A protein surface that mixes exposed hydrocarbon with charged and polar groups poses a chemical problem: a binder must cover the greasy parts without stranding polar atoms away from water. Here the surface is a largely helical site on the chemotaxis protein CheX from Micrococcales, and the binder is a nanobody. All structures and binding outcomes are computed predictions, not measurements.

Target sequence: MTNASPIEAEYLDSIVSTVWESLFGEPTVATPASPAPPDSVRAQVDIRGSWSGSVVVSCTRDVASGLTRDLLALPPDLPPAPDEVRDALGEIANIVAGNVKSLLPDHATLGLPEVHQDGSAEPSGPDTVAATYLATAGNLRVAVTTLEDPR

Starting nanobody: QVQLQESGGGLVQAGGSLRLSCAASGRGFKKMNMGWFRQAPGKEREFVTAISWKGGSTNYADSVKGRFTISRDNAKNTAYLQMNSLKPEDTAVYYCAGNFGIIGTSEHFYNYWGQGTQVTVSS

Predicted structure:
Amino acid sequence: MTNASPIEAEYLDSIVSTVWESLFGEPTVATPASPAPPDSVRAQVDIRGSWSGSVVVSCTRDVASGLTRDLLALPPDLPPAPDEVRDALGEIANIVAGNVKSLLPDHATLGLPEVHQDGSAEPSGPDTVAATYLATAGNLRVAVTTLEDPR
Amino acid sequence: QVQLQESGGGLVQAGGSLRLSCAASGRGFKKMNMGWFRQAPGKEREFVTAISWKGGSTNYADSVKGRFTISRDNAKNTAYLQMNSLKPEDTAVYYCAGNFGIIGTSEHFYNYWGQGTQVTVSS
Repeated sequence: MTNASPIEAEYLDSIVSTVWESLFGEPTVATPASPAPPDSVRAQVDIRGSWSGSVVVSCTRDVASGLTRDLLALPPDLPPAPDEVRDALGEIANIVAGNVKSLLPDHATLGLPEVHQDGSAEPSGPDTVAATYLATAGNLRVAVTTLEDPR
Repeated sequence: QVQLQESGGGLVQAGGSLRLSCAASGRGFKKMNMGWFRQAPGKEREFVTAISWKGGSTNYADSVKGRFTISRDNAKNTAYLQMNSLKPEDTAVYYCAGNFGIIGTSEHFYNYWGQGTQVTVSS
């Protein structure tokens, strides 16, 4: 695991499926990663340690609202507040990042979630592992990108 | 954000029993995997037991098998640790821990932690 990405696609799929079962009581279906639509919301959590990288969860505003309603147990027709959506998507990203961290050989730390609702770009690189996951609320992109060690 | 709070610790004679509780609270509580760790004076925190949110998978440290039982009540968002046949070596601060997703026996699987409750077993 030295100097290599800790996550292959099969591990990412397993993490997302296990997290979804725990949070929402449902499985997910992995598909090849799709580009994020223009109206996407994304949450990013950085991992710092012997390996450093970012975990990003992205989905449309409608999907993010659906996930928020499920997570907070809101009525089906109640639109969540913007801060509720931010908090819910951030928590999902934090949980996924925690599971990625659990696979690392050494201790690592998670940064605070950063949530962007303005369509800004996510981190990318040649060693990104990503997929799109089909769930009841809609499609969710999850990406794990290795960050270059700054010098 | 989910918060965990332990209760039920105290002083007990060797051979006695205690039941610890860990209540999970937070807006829109989710189905959390839960575990117990303990830290004796001068020692590293060690795994005691864990239970999946579905309640079908449990795991116990060898030192407590047959004496301790983990259970959960999902309606109350609470996990329980029944500790029987207590020994002075069980003296420790007991911590409730939780996560969503993958469950394991190392501390780094658990992202949510309570403040701890003292258990003292006198000989």

Residues are numbered sequentially along each chain, not by an antibody scheme.

## Step 1: F109D

Q: Does F109D, in the binder's CDR3 loop, improve binding to the target?

A: No, predicted binding is worse. Phe109 rests against target Ser102, whereas the aspartate variant cannot be placed reliably on CheX. Trading a ring for a charge may cost packing here, but there are no new contacts to confirm it. The starting design stays.

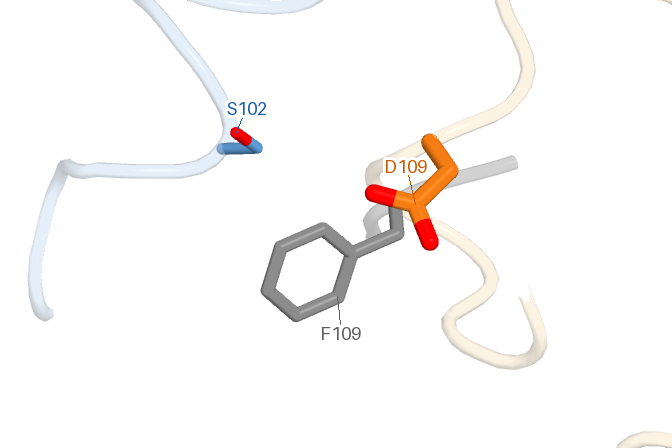
F109D beside target Ser102, with the old side chain gray, the new one orange and the target's residues blue. Only one of the repeated predictions is pictured each time, with dashes for its possible hydrogen bonds; some don't hold up in repeat predictions, and the text doesn't count them.

## Step 2: Y112F

Q: Does Y112F, in CDR3, strengthen binding?

A: No, binding is predicted to weaken. Binder Tyr112 hydrogen-bonds to target Glu91, and with phenylalanine no convincing complex emerges. Only the hydroxyl is removed, which suggests that its bond matters. Tyr112 is retained.

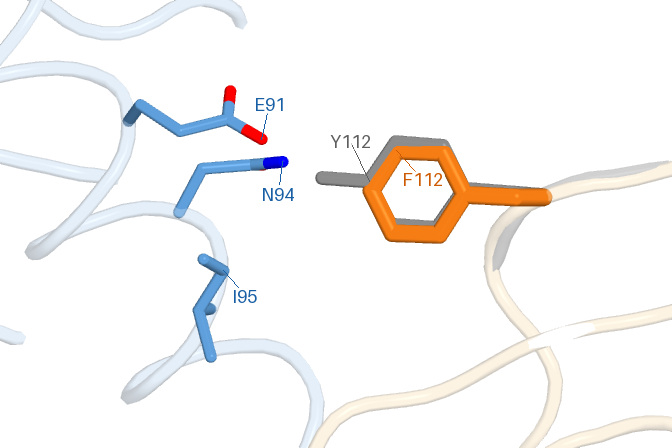
Y112F laid onto the earlier design's pose, near target Glu91, Asn94 and Ile95.

## Step 3: Y112K

Q: Suppose Y112K is introduced. What happens to binding?

A: Predicted binding decreases. Lysine could in principle replace the tyrosine's hydrogen bond with a salt bridge to target Glu91, yet the variant has no dependable bound arrangement. Opposite charge alone seems insufficient, and the starting design stands.

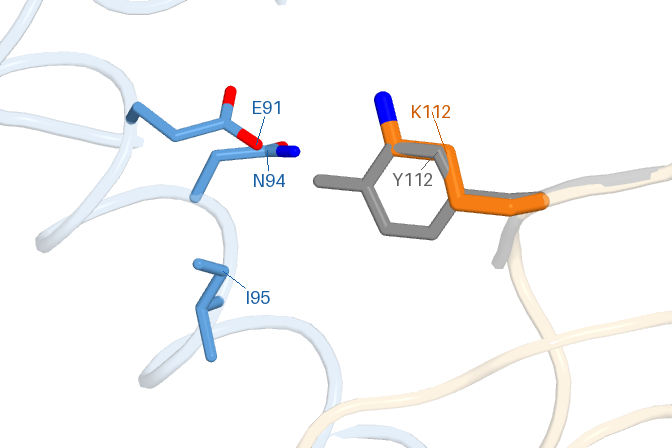
Y112K overlaid on the earlier design's pose, with target Glu91, Asn94 and Ile95.

## Step 4: G28L/N111L

Q: How does G28L/N111L affect recognition of the target?

A: Predicted recognition improves. In CDR1, Gly28 only grazes target Leu71 and Leu72, while Leu28 settles against Leu71. In CDR3, Asn111 hardly reaches target Gly98 and Lys101, while Leu111 lies against Asn94 and Ile95. Binder Lys31 also gains packing with target Leu23 and a hydrogen bond to its backbone.

Both leucines plausibly bury exposed hydrocarbon, though their contributions cannot be separated. This becomes the best design so far.

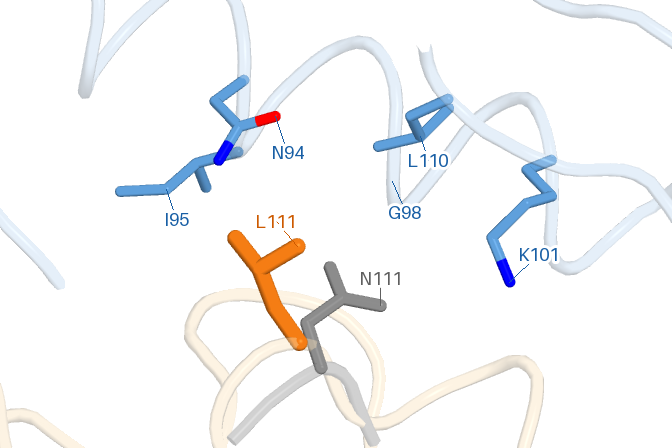
N111L among target Asn94, Ile95, Gly98, Lys101 and Leu110.

## Step 5: L28F/L111I

Q: Does L28F/L111I improve binding?

A: No, predicted binding is far worse. The binder's leucines cover target Leu71, Asn94 and Ile95, but their replacements yield no trustworthy complex. Both new residues are hydrophobic, so shape may be the problem, whether the broad ring or isoleucine's branch near the backbone. Both leucines stay.

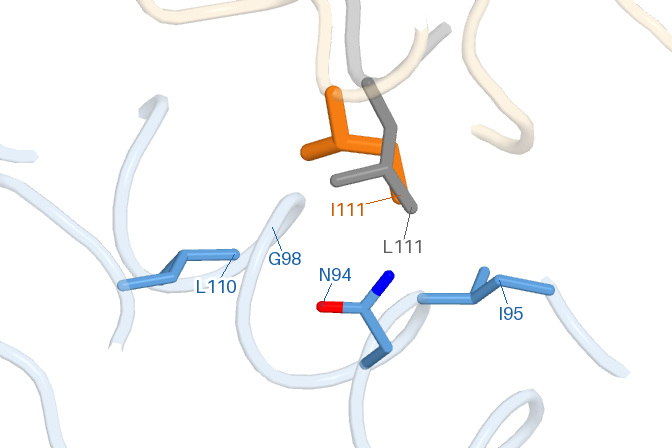
L111I near target Asn94, Ile95, Gly98 and Leu110.

## Step 6: K54Y/I102W

Q: Does K54Y/I102W strengthen the binder's hold on CheX?

A: No, modelled binding gets much weaker. Lys54 in CDR2 forms a salt bridge with target Glu21, and the backbone of Ile102 in CDR3 hydrogen-bonds to target Asn99. The variant's placement is too uncertain to read contacts from. Lost charge, added bulk or both could be responsible, and neither substitution is kept.

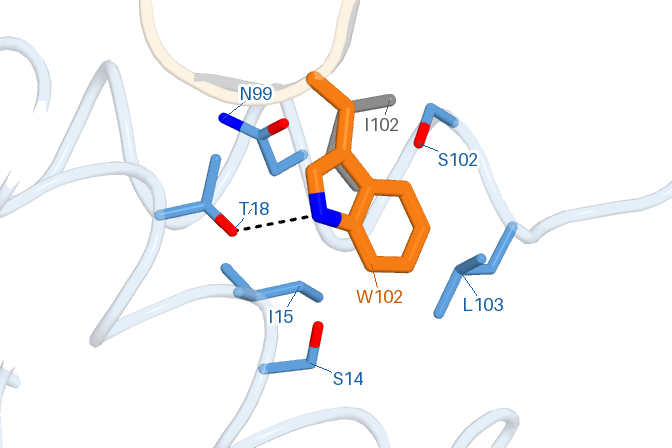
I102W with nearby target residues, including Thr18, Asn99 and Ser102.

## Step 7: H108N/F109D

Q: What happens to binding if CDR3 receives H108N/F109D?

A: Predicted binding increases. Binder His108 packs against and hydrogen-bonds to target His107, while its backbone bonds to target Lys101. Asn108 keeps that backbone bond and exchanges the His107 contacts for further bonds to the backbone and side chain of Lys101. Asp109 lies against target Ser102, as Phe109 does.

F109D alone is unfavorable in step 1, so its effect may depend on Asn108 or the added leucines, or Asn108 may outweigh its cost. Both substitutions are carried forward.

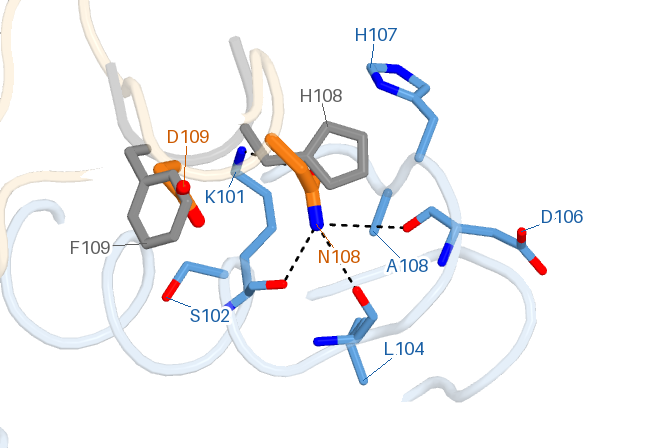
H108N/F109D beside target Lys101, Ser102, Asp106, His107 and Ala108.

## Step 8: F100I/Y110F

Q: What is the effect of F100I/Y110F, both in CDR3, on recognition?

A: Predicted recognition improves greatly. Like Phe100, Ile100 nestles against target Leu23 and Ile95 and bonds through its backbone to Asn99. Binder residue 110 only brushes target Lys101 with either ring. Nearby, binder Asn108 trades some bonds to Lys101 for bonds to target Ser102 and Ala108 and packing against His107.

Isoleucine may fit the hydrophobic patch better, but the contacts at the substituted positions do not explain so large a gain. This is now the best design so far.

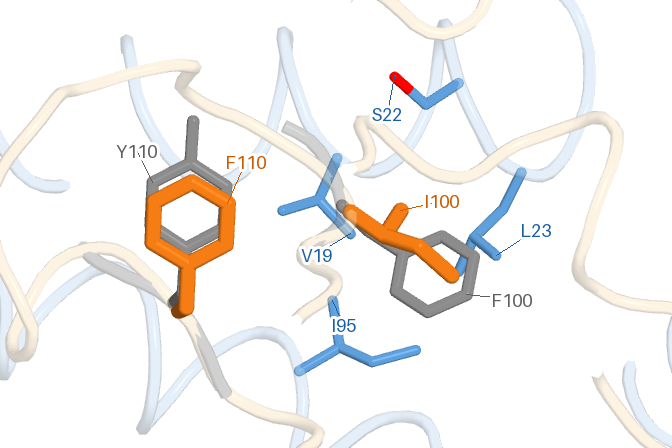
F100I/Y110F, with target Val19, Ser22, Leu23 and Ile95.

## Step 9: I100V/T105I

Q: Does I100V/T105I improve binding?

A: No, it is predicted to be roughly neutral. Val100 preserves the isoleucine's contacts with target Leu23, Ile95 and Asn99, and CDR3 residue 105 makes no lasting contact before or after. Some contacts shift elsewhere, including new packing of binder Ile102 against target Thr18. A smaller branched residue appears adequate at 100, but the pair is not adopted.

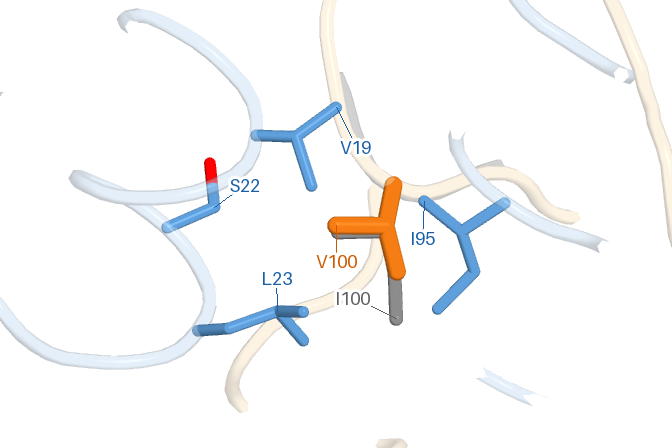
I100V facing target Val19, Ser22, Leu23 and Ile95.

## Step 10: N108R/Y112A

Q: Does N108R/Y112A strengthen binding?

A: No, predicted binding is far weaker. Binder Asn108 hydrogen-bonds with target Lys101, Ser102, Asp106 and Ala108, whereas Arg108 bonds to the backbone of Ser102 and Leu104. Ala112 loses the tyrosine's packing and hydrogen bond with target Glu91. Binder Asp109 also loses its bond to Ser102, and Leu111 its contact with target Ile95. The damage probably spreads across CDR3, and the pair is discarded.

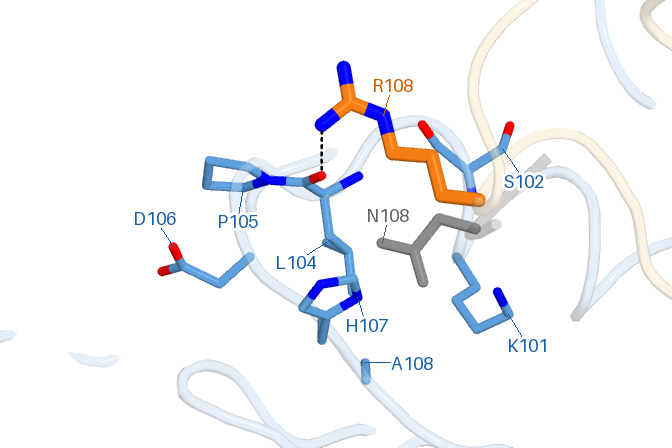
N108R near target Lys101, Ser102, Leu104, Asp106 and Ala108.

## Step 11: Y112K

Q: Suppose Y112K is made in the best design so far. What happens to binding?

A: Binding is expected to decrease. Tyr112 both leans on and hydrogen-bonds to target Glu91, but Lys112 merely skims Asn94 and forms no salt bridge. Among other shifts, binder Arg27 loses its bond to the backbone of target Leu72. A flexible chain seems a poor stand-in for a ring that holds its polar group in place. Tyr112 stays.

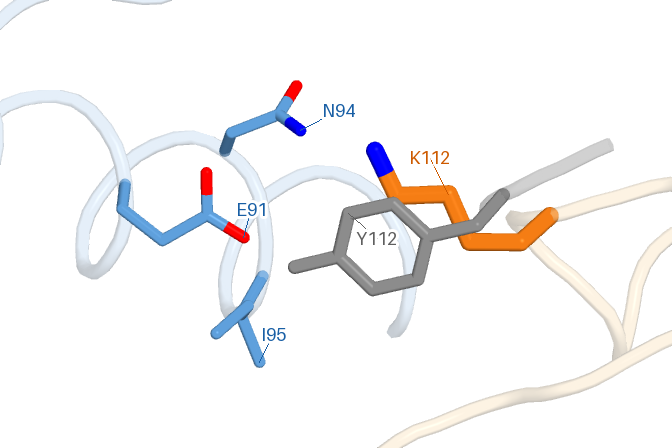
Y112K beside target Glu91, Asn94 and Ile95.

## Step 12: D109E/Y112R

Q: How does D109E/Y112R change recognition of CheX?

A: Predicted recognition suffers. Arg112 replaces the tyrosine's contacts with a salt bridge to target Glu91, while Glu109 touches target Ser102 without the hydrogen bond that Asp109 now makes. The backbone of binder Asn108 also loses its bonds to target Lys101 and Ser102. The salt bridge apparently cannot offset the losses, so neither substitution is kept.

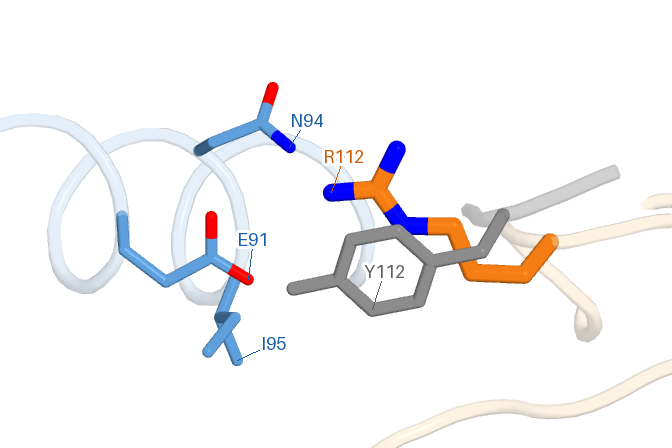
Y112R with target Glu91, Asn94 and Ile95.

## Step 13: L111I/Y112V

Q: Does L111I/Y112V improve binding?

A: No, computed binding is worse. Ile111 contacts target Ile95 and Gly98, where Leu111 covers Asn94 and Ile95. Val112 loses the tyrosine's hold on target Glu91, although binder Leu28 now meets that residue. Losing tyrosine is a plausible cause, but the shift at 111 may contribute. The best design so far is unchanged.

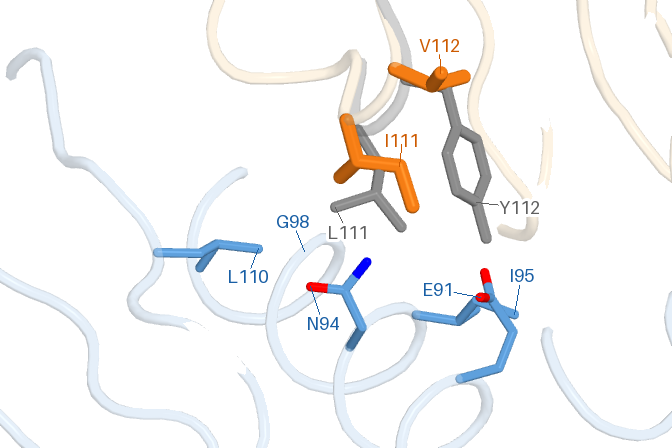
L111I/Y112V near target Glu91, Asn94, Ile95 and Gly98.

## Step 14: W53G

Q: Does W53G, in CDR2, strengthen binding?

A: Yes, it strengthens predicted binding. Trp53 sits against target Ser22, and Gly53 makes no persistent contact. However, neighboring Lys54 regains its salt bridge with target Glu21, while binder Lys31 and Asn108 lose some packing. Removing the ring, or loosening the backbone, may let the lysine approach its partner. Gly53 joins the best design so far.

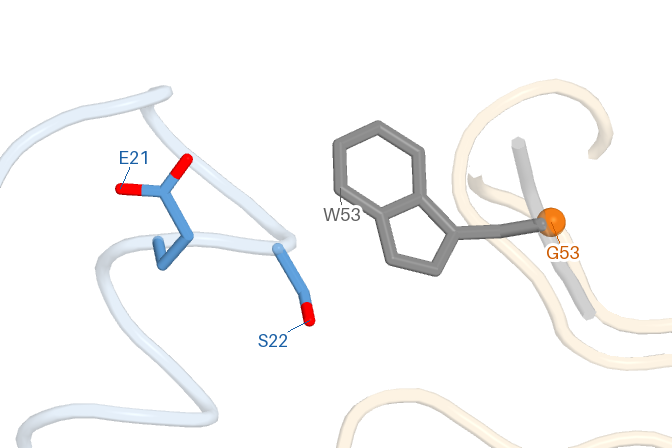
W53G beside target Glu21 and Ser22.

## Step 15: L111E/Y112S

Q: What happens to binding with L111E/Y112S?

A: Predicted binding decreases. Glu111 touches target Gly98 and forms a salt bridge with Lys101, but gives up the leucine's packing against Asn94 and Ile95. Ser112 has a hydroxyl yet loses contact with target Glu91, presumably because it is too short. Again a new charge pair seems not to repay what is lost, and the variant is set aside.

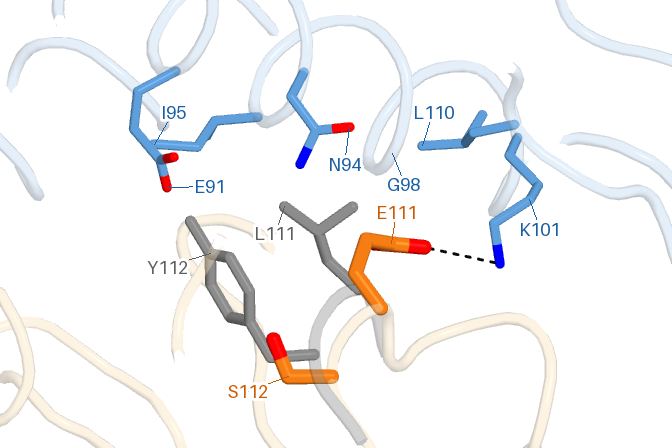
L111E/Y112S among target Glu91, Asn94, Ile95, Gly98 and Lys101.

## Step 16: F110Y

Q: What does F110Y do to recognition?

A: Recognition is predicted to suffer. In the best design so far, the backbone of Phe110 hydrogen-bonds to target Lys101, while Tyr110 makes only glancing contact. The added hydroxyl may act indirectly, by altering how the loop sits. This lone reversal suggests that Y110F contributes to the gain in step 8, and Phe110 stays.

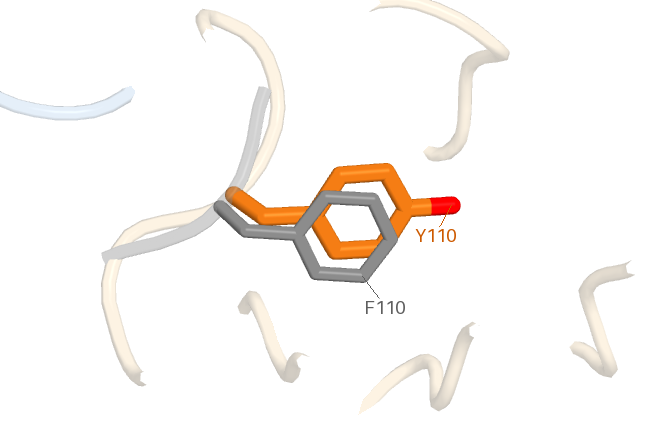
F110Y, with no target residue close enough to be drawn.

## Step 17: I100S/G101P

Q: Does I100S/G101P, in CDR3, improve binding?

A: No, predicted binding is far worse. Ile100 covers target Leu23 and Ile95 and bonds to Asn99, while Gly101 lightly touches target Thr18, Ser22 and Asn99. The variant gives no credible bound structure. Serine removes hydrocarbon and proline restricts the backbone, so either could unseat the loop. Neither is kept.

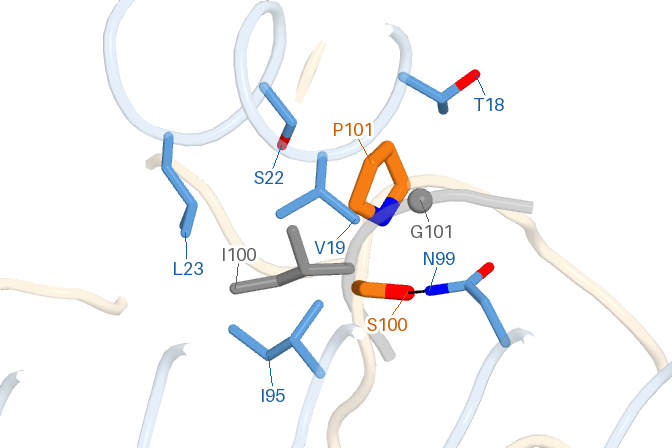
I100S/G101P near target Thr18, Ser22, Leu23, Ile95 and Asn99.

## The resulting design

The best design overall comes from step 14. It carries G28L/W53G/F100I/H108N/F109D/Y110F/N111L and is predicted to bind far better than the start, with a confidently modelled interface.

Final sequence: QVQLQESGGGLVQAGGSLRLSCAASGRLFKKMNMGWFRQAPGKEREFVTAISGKGGSTNYADSVKGRFTISRDNAKNTAYLQMNSLKPEDTAVYYCAGNIGIIGTSENDFLYWGQGTQVTVSS

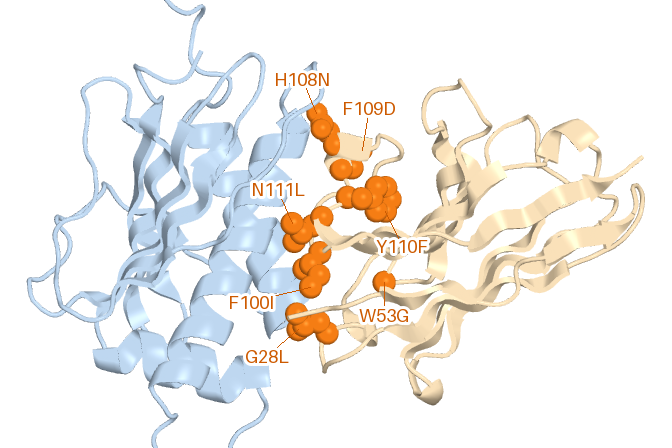
The whole final complex, with the target pale blue, the binder pale orange and side chains that differ from the start as orange spheres.

## What this target wants

The predictions favor aliphatic side chains over the target's hydrophobic patches: binder Leu28 on Leu71, Leu111 on Asn94 and Ile95, and isoleucine or perhaps valine at 100 on Leu23 and Ile95. Binder Arg27 and Lys31 extend this cover to target Leu72 and Leu23.

Around that packing, they favor well-placed polar groups. Binder Tyr112 meets target Glu91, and every variant lacking it fares worse. The short Asn108 and Asp109, adopted together, engage the target between Lys101 and Ala108, while the backbones of binder Ile100 and Ile102 bond to target Asn99. Binder Lys54 pairs with target Glu21 and does better beside glycine than tryptophan. At binder position 110, phenylalanine is preferred to tyrosine.

The predictions disfavor trading Leu111 or Tyr112 for charged residues, even when a salt bridge forms. On the evidence of paired substitutions only, they also caution against reshaping the leucines at 28 and 111, placing large aromatics at 54 and 102, lengthening residues 108 and 109, or putting serine and proline at 100 and 101.